# A two-helix minibinder against a Lentzea lectin-domain protein

The surface this binder covers takes in a largely nonpolar helical stretch near the target's N-terminus, the loop that follows it, a neighbouring patch of strands and loops, and the C-terminal tail. The target is a ricin B lectin domain-containing protein from Lentzea, and the binder is a pair of helices, 65 residues in all. Every structure and effect on binding here is an estimate from a prediction model, and none has been measured.

Target sequence: MFTKTMVAAAVVTTALSGAGLAAAQDREPGVGAQAVSGPFNLRIGFSPFRNLEAVRSTVDQAGGAIRQWNFDGTDEQEWLFFSDSTIRPVLNTKMCLDANPDDNRNGGQVYVWPCHGGAPQVWRPWNNQGLTLQNAATGRCLDANPDDSRNGGAIYQWDCHGGAPQQWTRVRRG

Starting binder: NELREELRELREEFREAHLEKMDELVDLFGKGKVDQKEFLEIKKEIKKAFKEAYKEAVKEVKENH

Modelled complex:
Amino acid sequence: MFTKTMVAAAVVTTALSGAGLAAAQDREPGVGAQAVSGPFNLRIGFSPFRNLEAVRSTVDQAGGAIRQWNFDGTDEQEWLFFSDSTIRPVLNTKMCLDANPDDNRNGGQVYVWPCHGGAPQVWRPWNNQGLTLQNAATGRCLDANPDDSRNGGAIYQWDCHGGAPQQWTRVRRG
Amino acid sequence: NELREELRELREEFREAHLEKMDELVDLFGKGKVDQKEFLEIKKEIKKAFKEAYKEAVKEVKENH
Repeated sequence: MFTKTMVAAAVVTTALSGAGLAAAQDREPGVGAQAVSGPFNLRIGFSPFRNLEAVRSTVDQAGGAIRQWNFDGTDEQEWLFFSDSTIRPVLNTKMCLDANPDDNRNGGQVYVWPCHGGAPQVWRPWNNQGLTLQNAATGRCLDANPDDSRNGGAIYQWDCHGGAPQQWTRVRRG
Repeated sequence: NELREELRELREEFREAHLEKMDELVDLFGKGKVDQKEFLEIKKEIKKAFKEAYKEAVKEVKENH
């Protein structure tokens, strides 16, 4: 019978020796990303609870596509929250989730775009609620189209209402 | 019933340890001690190490049941 202490000790030793984490701890601090939390799946609040996904083939391009997609454990579905209130794909942290301010309407475009520090890339909890994310430029919220509930279904900006299409649960996968 | 409970506890212990190491990685990334490529590579190495260790621990629990 394994004890919790024996299993935890074996896991720590193996992970540290294989991961390279200890070597990174000895480095001098540099300039770079200021991630504050994550990585998370951002899970949509209606069945079948798909995740926000940055499409790998376009994530490095301005206007790179995002969509809803079934959980698959890939980096495409993992997001970091940064100290500047940006939300960035782990695939490329120089890219920011961005609501197109020139498409400021219900169903307006949302994508990944090179981070520039502007309001289209700032997302805040709507009404001090942590699940609904409001864009600082457009005042609209991140929304998964419930009538397009499939792999590849649309993600857009929409009038904030806090309902299931605008409920984004931050899920850690271990 | 005992085996099922032991496996559940084992899974939770490994999940907690995995997330703790991820938190350490994210802290290093936020401090600029790790660049983007290193972040993704170390993230992958942590996941692989815990997956392999968890698989072996499950085998040991089942063999001792």

Each variant is made from, and compared with, the best design so far, called the template. Substitutions are always in the binder.

## 1. K31Q and F39Y

Might the K31Q/F39Y variant be expected to bind the target more poorly?

Result: Yes, much poorer binding is expected. In the template, Lys31 ends the first helix with a backbone hydrogen bond to target Gly30, while Phe39, in the second helix, rests against target Leu80 and Val90. The variant finds no reliable placement, and this pair alone cannot tell us which substitution is responsible.

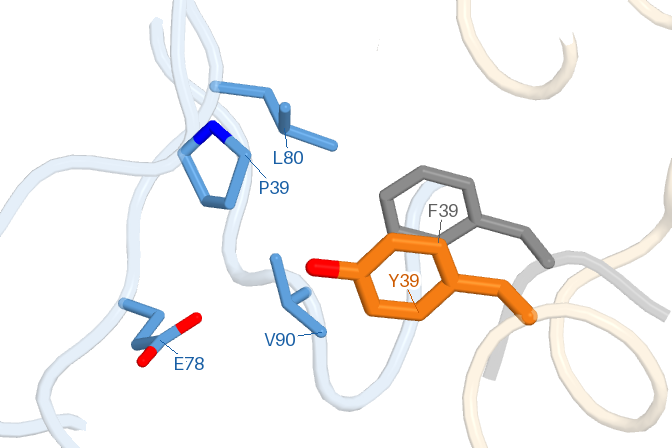
F39Y near target Glu78, Leu80 and Val90, with the old side chain gray, the new one orange and target residues blue. Dashes in these pictures mark polar contacts in a single prediction; only those that persist from model to model count as bonds in the text.

## 2. F39Y

Rate F39Y alone as positive, negative, or null for affinity.

Result: Strongly negative, most likely. Again the binder cannot be placed with confidence. Tyrosine adds only a hydroxyl, which may be hard to accommodate beside the target's nonpolar Leu80 and Val90. This could account for the previous result, leaving the effect of K31Q unknown.

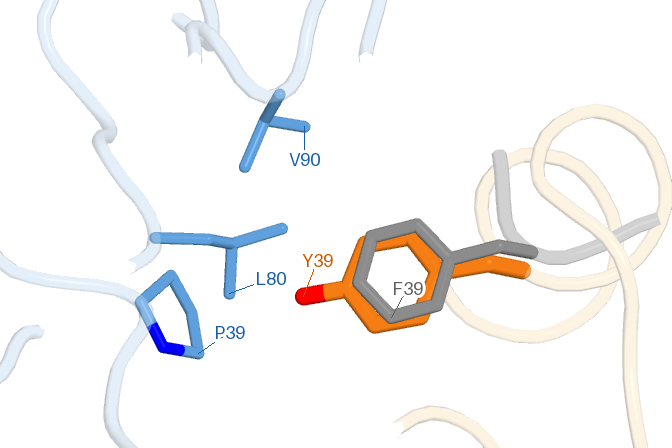
F39Y with target Pro39, Leu80 and Val90.

## 3. K43R

True or false: K43R would cost the binder some of its binding to the target.

Result: False; it is predicted to gain binding. Lys43, in the second helix, forms salt bridges with target Asp75 and Glu78. Arginine keeps them and adds a hydrogen bond to the backbone of target Gly174, plausibly because its broad guanidinium group can serve several partners at once. Elsewhere, binder Val26 gains contact with target Val36, while binder Phe39 eases away from target Val90. This variant becomes the template.

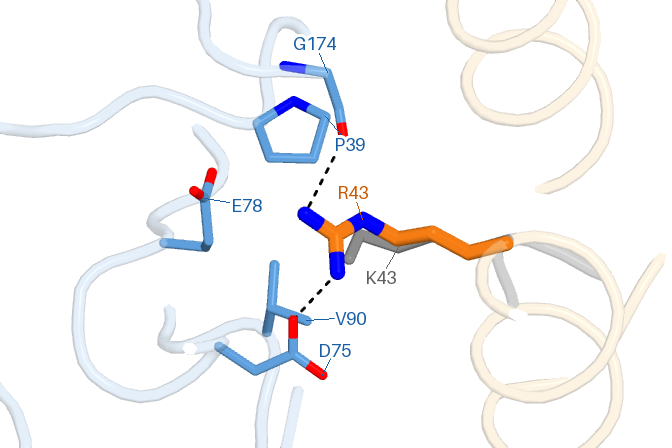
K43R with target Asp75, Glu78 and Gly174.

## 4. L19E and G30T

Claim: the L19E/G30T variant is a better binder than the template. Agree or disagree?

Result: Disagree; it is predicted to bind far worse. In the binder's first helix, Leu19 lies against target Arg172, and Gly30 hydrogen-bonds backbone to backbone with target Gln34. No dependable complex emerges for the variant. Glutamate gives up nonpolar surface and branched threonine may crowd a close approach, but their effects are not separated.

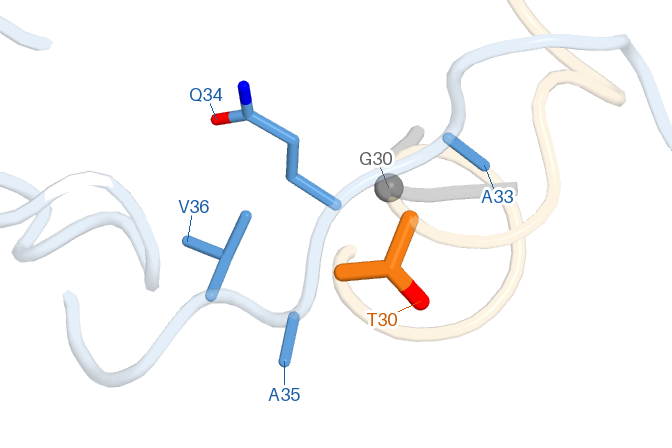
G30T with target Ala33, Gln34 and Val36.

## 5. K33Y and R43Q

Is binding to the target enhanced by the K33Y/R43Q variant?

Result: No, it is greatly diminished in the prediction. Lys33, in the binder's connecting loop, runs along target Arg27 to Pro29 and hydrogen-bonds to the backbone of target Gln25 and Arg27. Tyrosine touches target Ala24 and Pro29, but retains hydrogen bonding only through its own backbone. Neutral Gln43 replaces the arginine's salt bridges with a hydrogen bond to target Glu78. The binder shifts, and either loss could contribute.

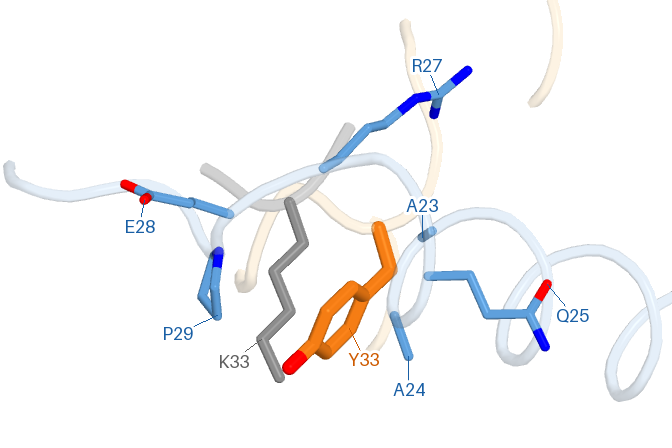
K33Y with target Ala24, Gln25, Arg27 and Pro29.

## 6. M22G

Might M22G be expected to weaken binding?

Result: Yes, far weaker binding is expected. Met22 reaches from the binder's first helix to target Pro39 and Gly174. With glycine there, the binder's position becomes uncertain. Removing the side chain probably leaves a gap, and glycine's flexibility may also loosen the helix.

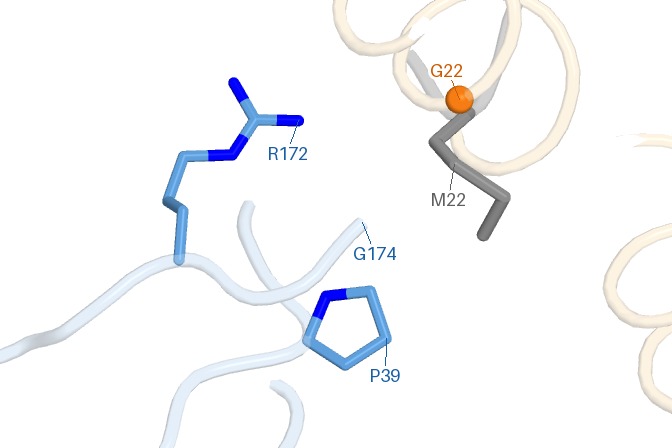
M22G with target Pro39, Arg172 and Gly174.

## 7. G30D

Is G30D positive, negative, or null for affinity?

Result: Very negative, most likely. The template's Gly30 lies close enough to target Gln34 for their backbones to hydrogen-bond, whereas the aspartate variant has no convincing bound arrangement. There may be little room for a side chain here, which would also fit the earlier variant carrying threonine.

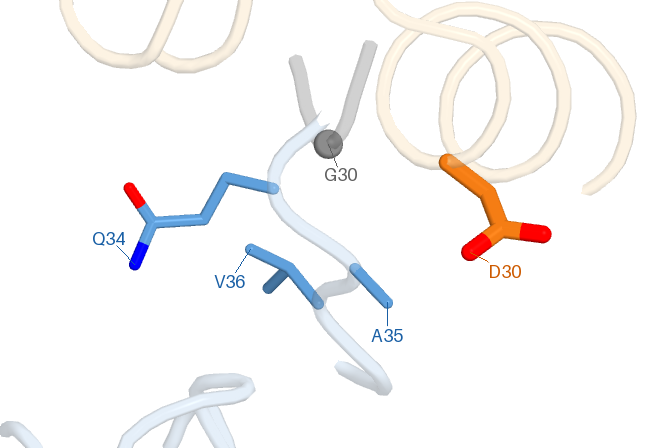
G30D with target Gln34, Ala35 and Val36.

## 8. K33W

True or false: K33W would cost the binder some binding.

Result: True, much binding is predicted to be lost. Tryptophan rests on target Ala24, giving up the lysine's hydrogen bonds and its contact with target Arg27 to Pro29. The binder shifts, and its Leu25 and Leu28 leave target Leu21 and Ala24, respectively. The same losses accompanied tyrosine, suggesting that a bulky ring cannot follow the target loop as slender lysine does.

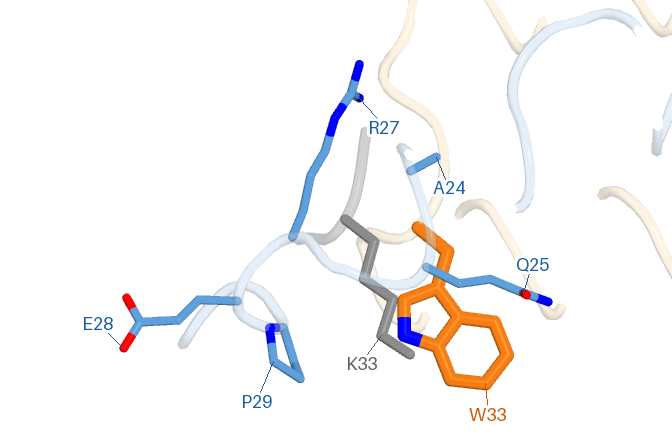
K33W with target Ala24, Gln25, Arg27 and Pro29.

## 9. D23E and K47R

Claim: the D23E/K47R variant binds better than the template. Agree or disagree?

Result: Agree; it is predicted to bind far better. In the first helix, Glu23 preserves the salt bridge that Asp23 made with target Arg172. In the second, Lys47 paired with target Asp75; Arg47 instead pairs with target Glu78 and hydrogen-bonds to the backbone of target Gly174, despite approaching the positive target Arg173. Longer reach may help at both positions, but neither substitution is tested alone. Both are carried into the new template.

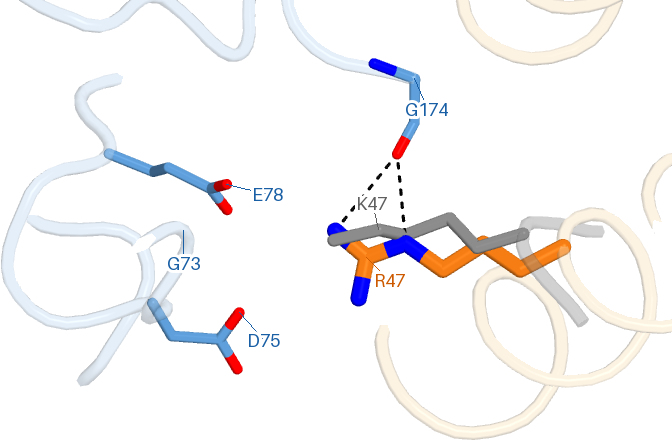
K47R with target Asp75, Glu78 and Gly174.

## 10. G32D

Does G32D enhance binding to the target?

Result: No, predicted binding is sharply diminished. Gly32, in the binder's loop, only grazes target Gly30. Aspartate makes fuller contact there, while binder Phe29 loses target Phe82. These small changes hardly explain so large a drop; perhaps the turn needs a backbone shape that glycine adopts most easily.

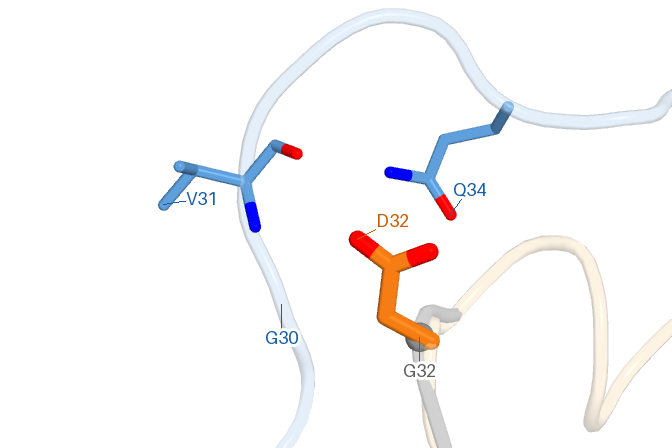
G32D with target Gly30, Val31 and Gln34.

## 11. G30Q and K33D

Might the G30Q/K33D variant be expected to bind more poorly?

Result: Yes, far poorer binding is expected, with no trustworthy placement on the target. Glutamine adds bulk where the binder's Gly30 meets the backbone of target Gln34. Short, acidic aspartate is unlikely to reproduce the lysine's hydrogen bonds to the backbone of target Gln25 and Arg27. Either could be enough.

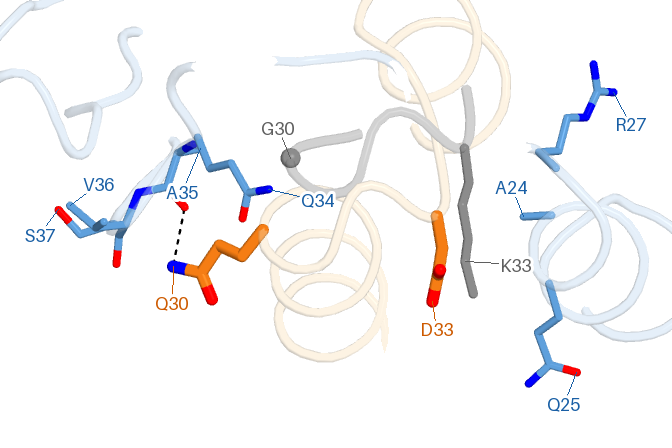
K33D and G30Q with target Gln25, Arg27, Gln34 and Val36.

## 12. E13L

Rate E13L as positive, negative, or null for affinity.

Result: Negative, most likely. Glu13, in the binder's first helix, touches and hydrogen-bonds to target Thr5. Leucine contacts target Val7 and Ala8 instead. Although those nonpolar neighbours suit it, they apparently do not repay the lost hydrogen bond.

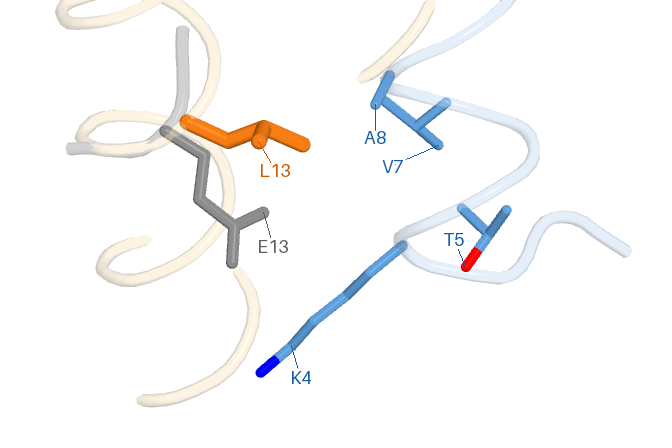
E13L with target Thr5, Val7 and Ala8.

## 13. G32S and R43H

True or false: G32S with R43H would cost the binder some binding.

Result: True, and the predicted loss is large. The variant settles into no clear binding position. Serine replaces the loop glycine that skims target Gly30. Histidine, shorter than arginine and mostly uncharged, is a poor candidate for salt bridges with target Asp75 and Glu78. Their shares of the loss are unknown.

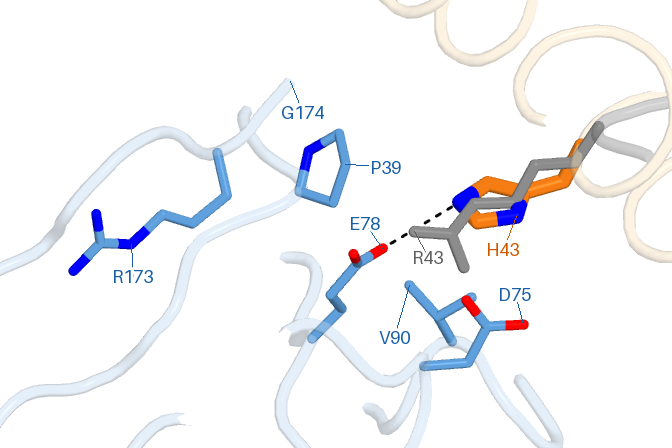
R43H with target Asp75, Glu78 and Gly174.

## 14. L25F

Claim: the L25F variant is a better binder than the template. Agree or disagree?

Result: Disagree; it is predicted to be about equal. Leucine and phenylalanine both reach from the first helix to target Leu21, so this spot seems to accept either nonpolar shape. Elsewhere, gains and losses may cancel: binder Phe39 regains target Leu80 and Val90, while binder Arg43 loses its hydrogen bond to target Gly174. The template keeps leucine.

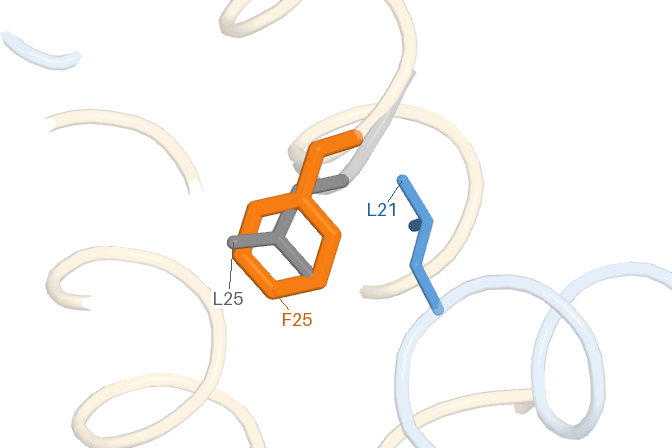
L25F with target Leu21.

## 15. L10G and K21R

Is binding enhanced by the L10G/K21R variant?

Result: No, it is expected to fall steeply. In the binder's first helix, Leu10 leans on target Lys4, and Lys21 lies against target Leu16 and Leu21, presumably using its hydrocarbon stem. Neither replacement keeps a consistent contact. Glycine may weaken the helix, and arginine's wide charged tip may suit the leucines poorly, but we cannot separate the two.

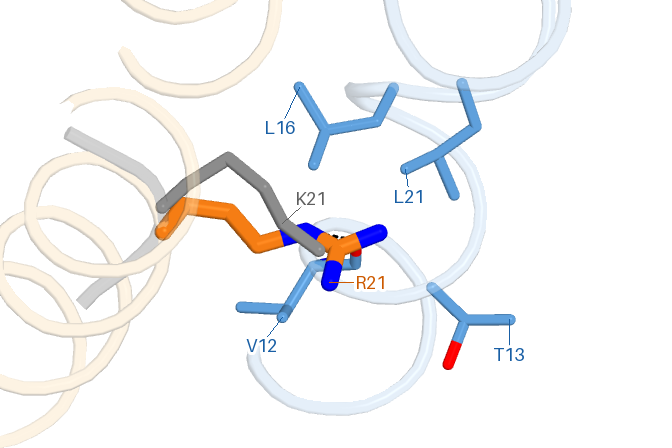
K21R with target Val12, Leu16 and Leu21.

## 16. K33L

Might K33L be expected to weaken binding?

Result: Yes, weaker binding is expected, though the drop is milder than tryptophan's on the earlier template. Leucine keeps the contact along target Arg27 to Pro29 and the hydrogen bond from its own backbone. What disappears is the side chain's bonding to the backbone of target Gln25 and Arg27. This suggests that both lysine's shape and its amino group matter.

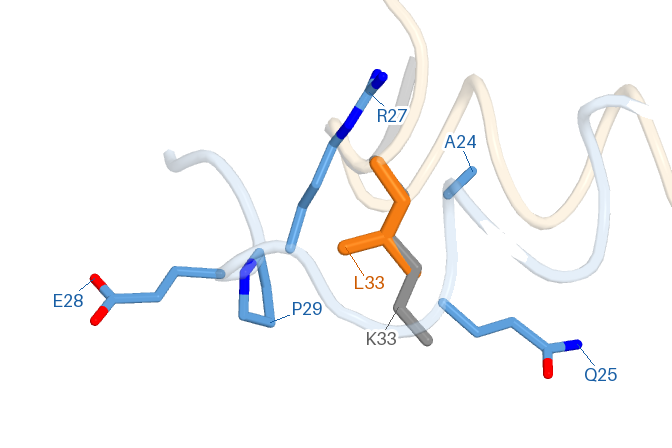
K33L with target Gln25, Arg27, Glu28 and Pro29.

## 17. L28E

Would you rate L28E positive, negative, or null for affinity?

Result: Strongly negative, most likely. Leu28, late in the binder's first helix, nestles against target Leu21, Ala24 and Gln25. Glutamate holds no lasting contact, and binder Val26 and Phe29 lose partners too. A carboxylate probably prefers water to this mostly nonpolar patch.

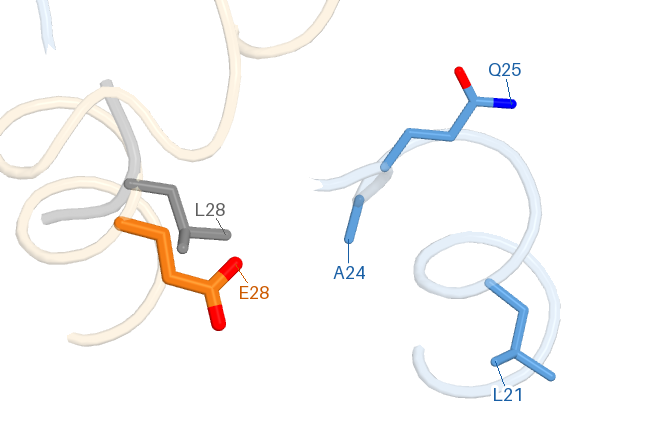
L28E with target Leu21, Ala24 and Gln25.

## 18. V26H and F50W

True or false: V26H with F50W would cost the binder some binding.

Result: True; a large loss is predicted. The template's Val26, in the first helix, fits against target Val36 and Ser37, and its Phe50, in the second, against target Val12. Both replacements are larger and more polar, and the variant cannot be reliably positioned. Crowding at either site is a plausible but unproven cause.

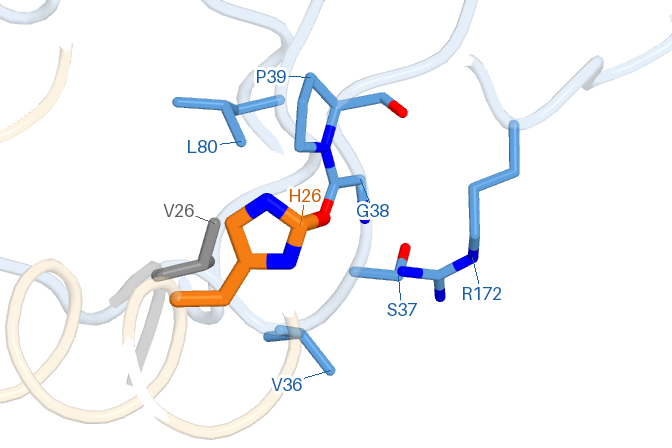
V26H with target Val36, Ser37 and Pro39.

## 19. F39E and I42F

Claim: the F39E/I42F variant binds better than the template. Agree or disagree?

Result: Disagree; it is predicted to bind much worse, with no well-defined complex. In the template's second helix, Phe39 now only brushes target Val90, while Ile42 sits against target Gly20 and Leu21. Glutamate brings charge to nonpolar surroundings, echoing the added polarity of F39Y, and a ring at position 42 may be too bulky. Neither is isolated.

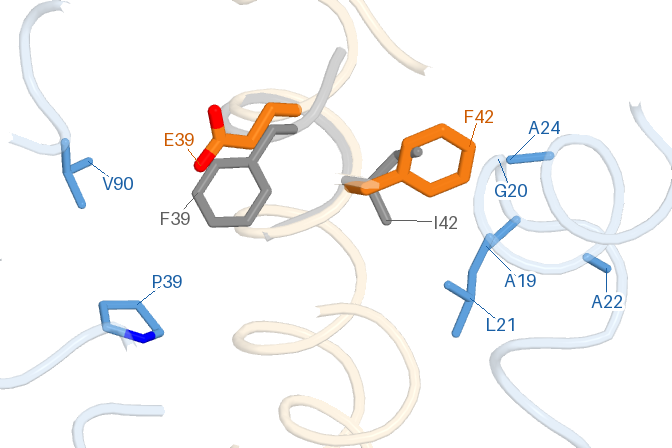
I42F and F39E, overlaid on the template's pose, with target Gly20, Leu21 and Val90.

## The best design and what the target asks of it

The best design is variant 9, which carries D23E, K43R and K47R. It is predicted to bind far better than the starting design, through a confidently modelled interface.

Final binder: NELREELRELREEFREAHLEKMEELVDLFGKGKVDQKEFLEIRKEIRKAFKEAYKEAVKEVKENH

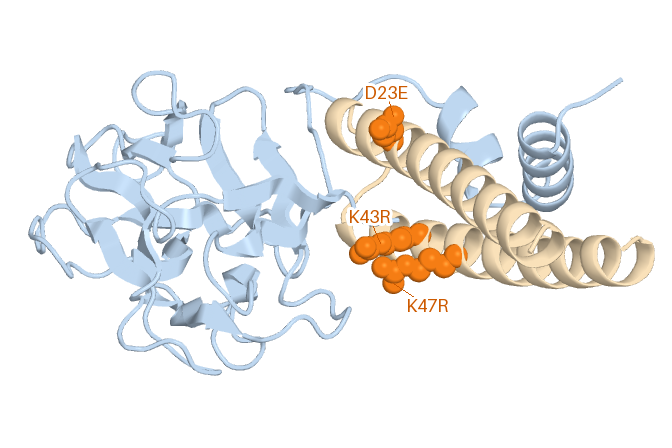
The whole final complex, with the target pale blue, the binder pale orange and side chains that differ from the start as orange spheres.

The predictions favor positive charge facing the target's Asp75 and Glu78, ideally an arginine at binder position 43 that also reaches the backbone of target Gly174. They favor binder Arg47 beside it and binder Glu23 opposite target Arg172, though only as a pair.

They also favor nonpolar side chains through the middle of the interface: binder Met22 on target Pro39, binder Leu28 on target Leu21 and Ala24, and leucine or phenylalanine at binder position 25. Phenylalanine is preferred to tyrosine at binder position 39. The binder's Val26, Ile42 and Phe50 fill out this surface, although they were changed only in pairs.

Around the binder's turn, the modelled preference is for glycine at 30 and 32 and a slender, hydrogen-bonding lysine at 33. Toward the far end, binder Glu13 is favored for its hydrogen bond to target Thr5. On these predictions, avoid adding side chains at the two glycines, placing rings at 33, putting an acid on the nonpolar patch, or trading hydrogen bonds for nonpolar contact alone.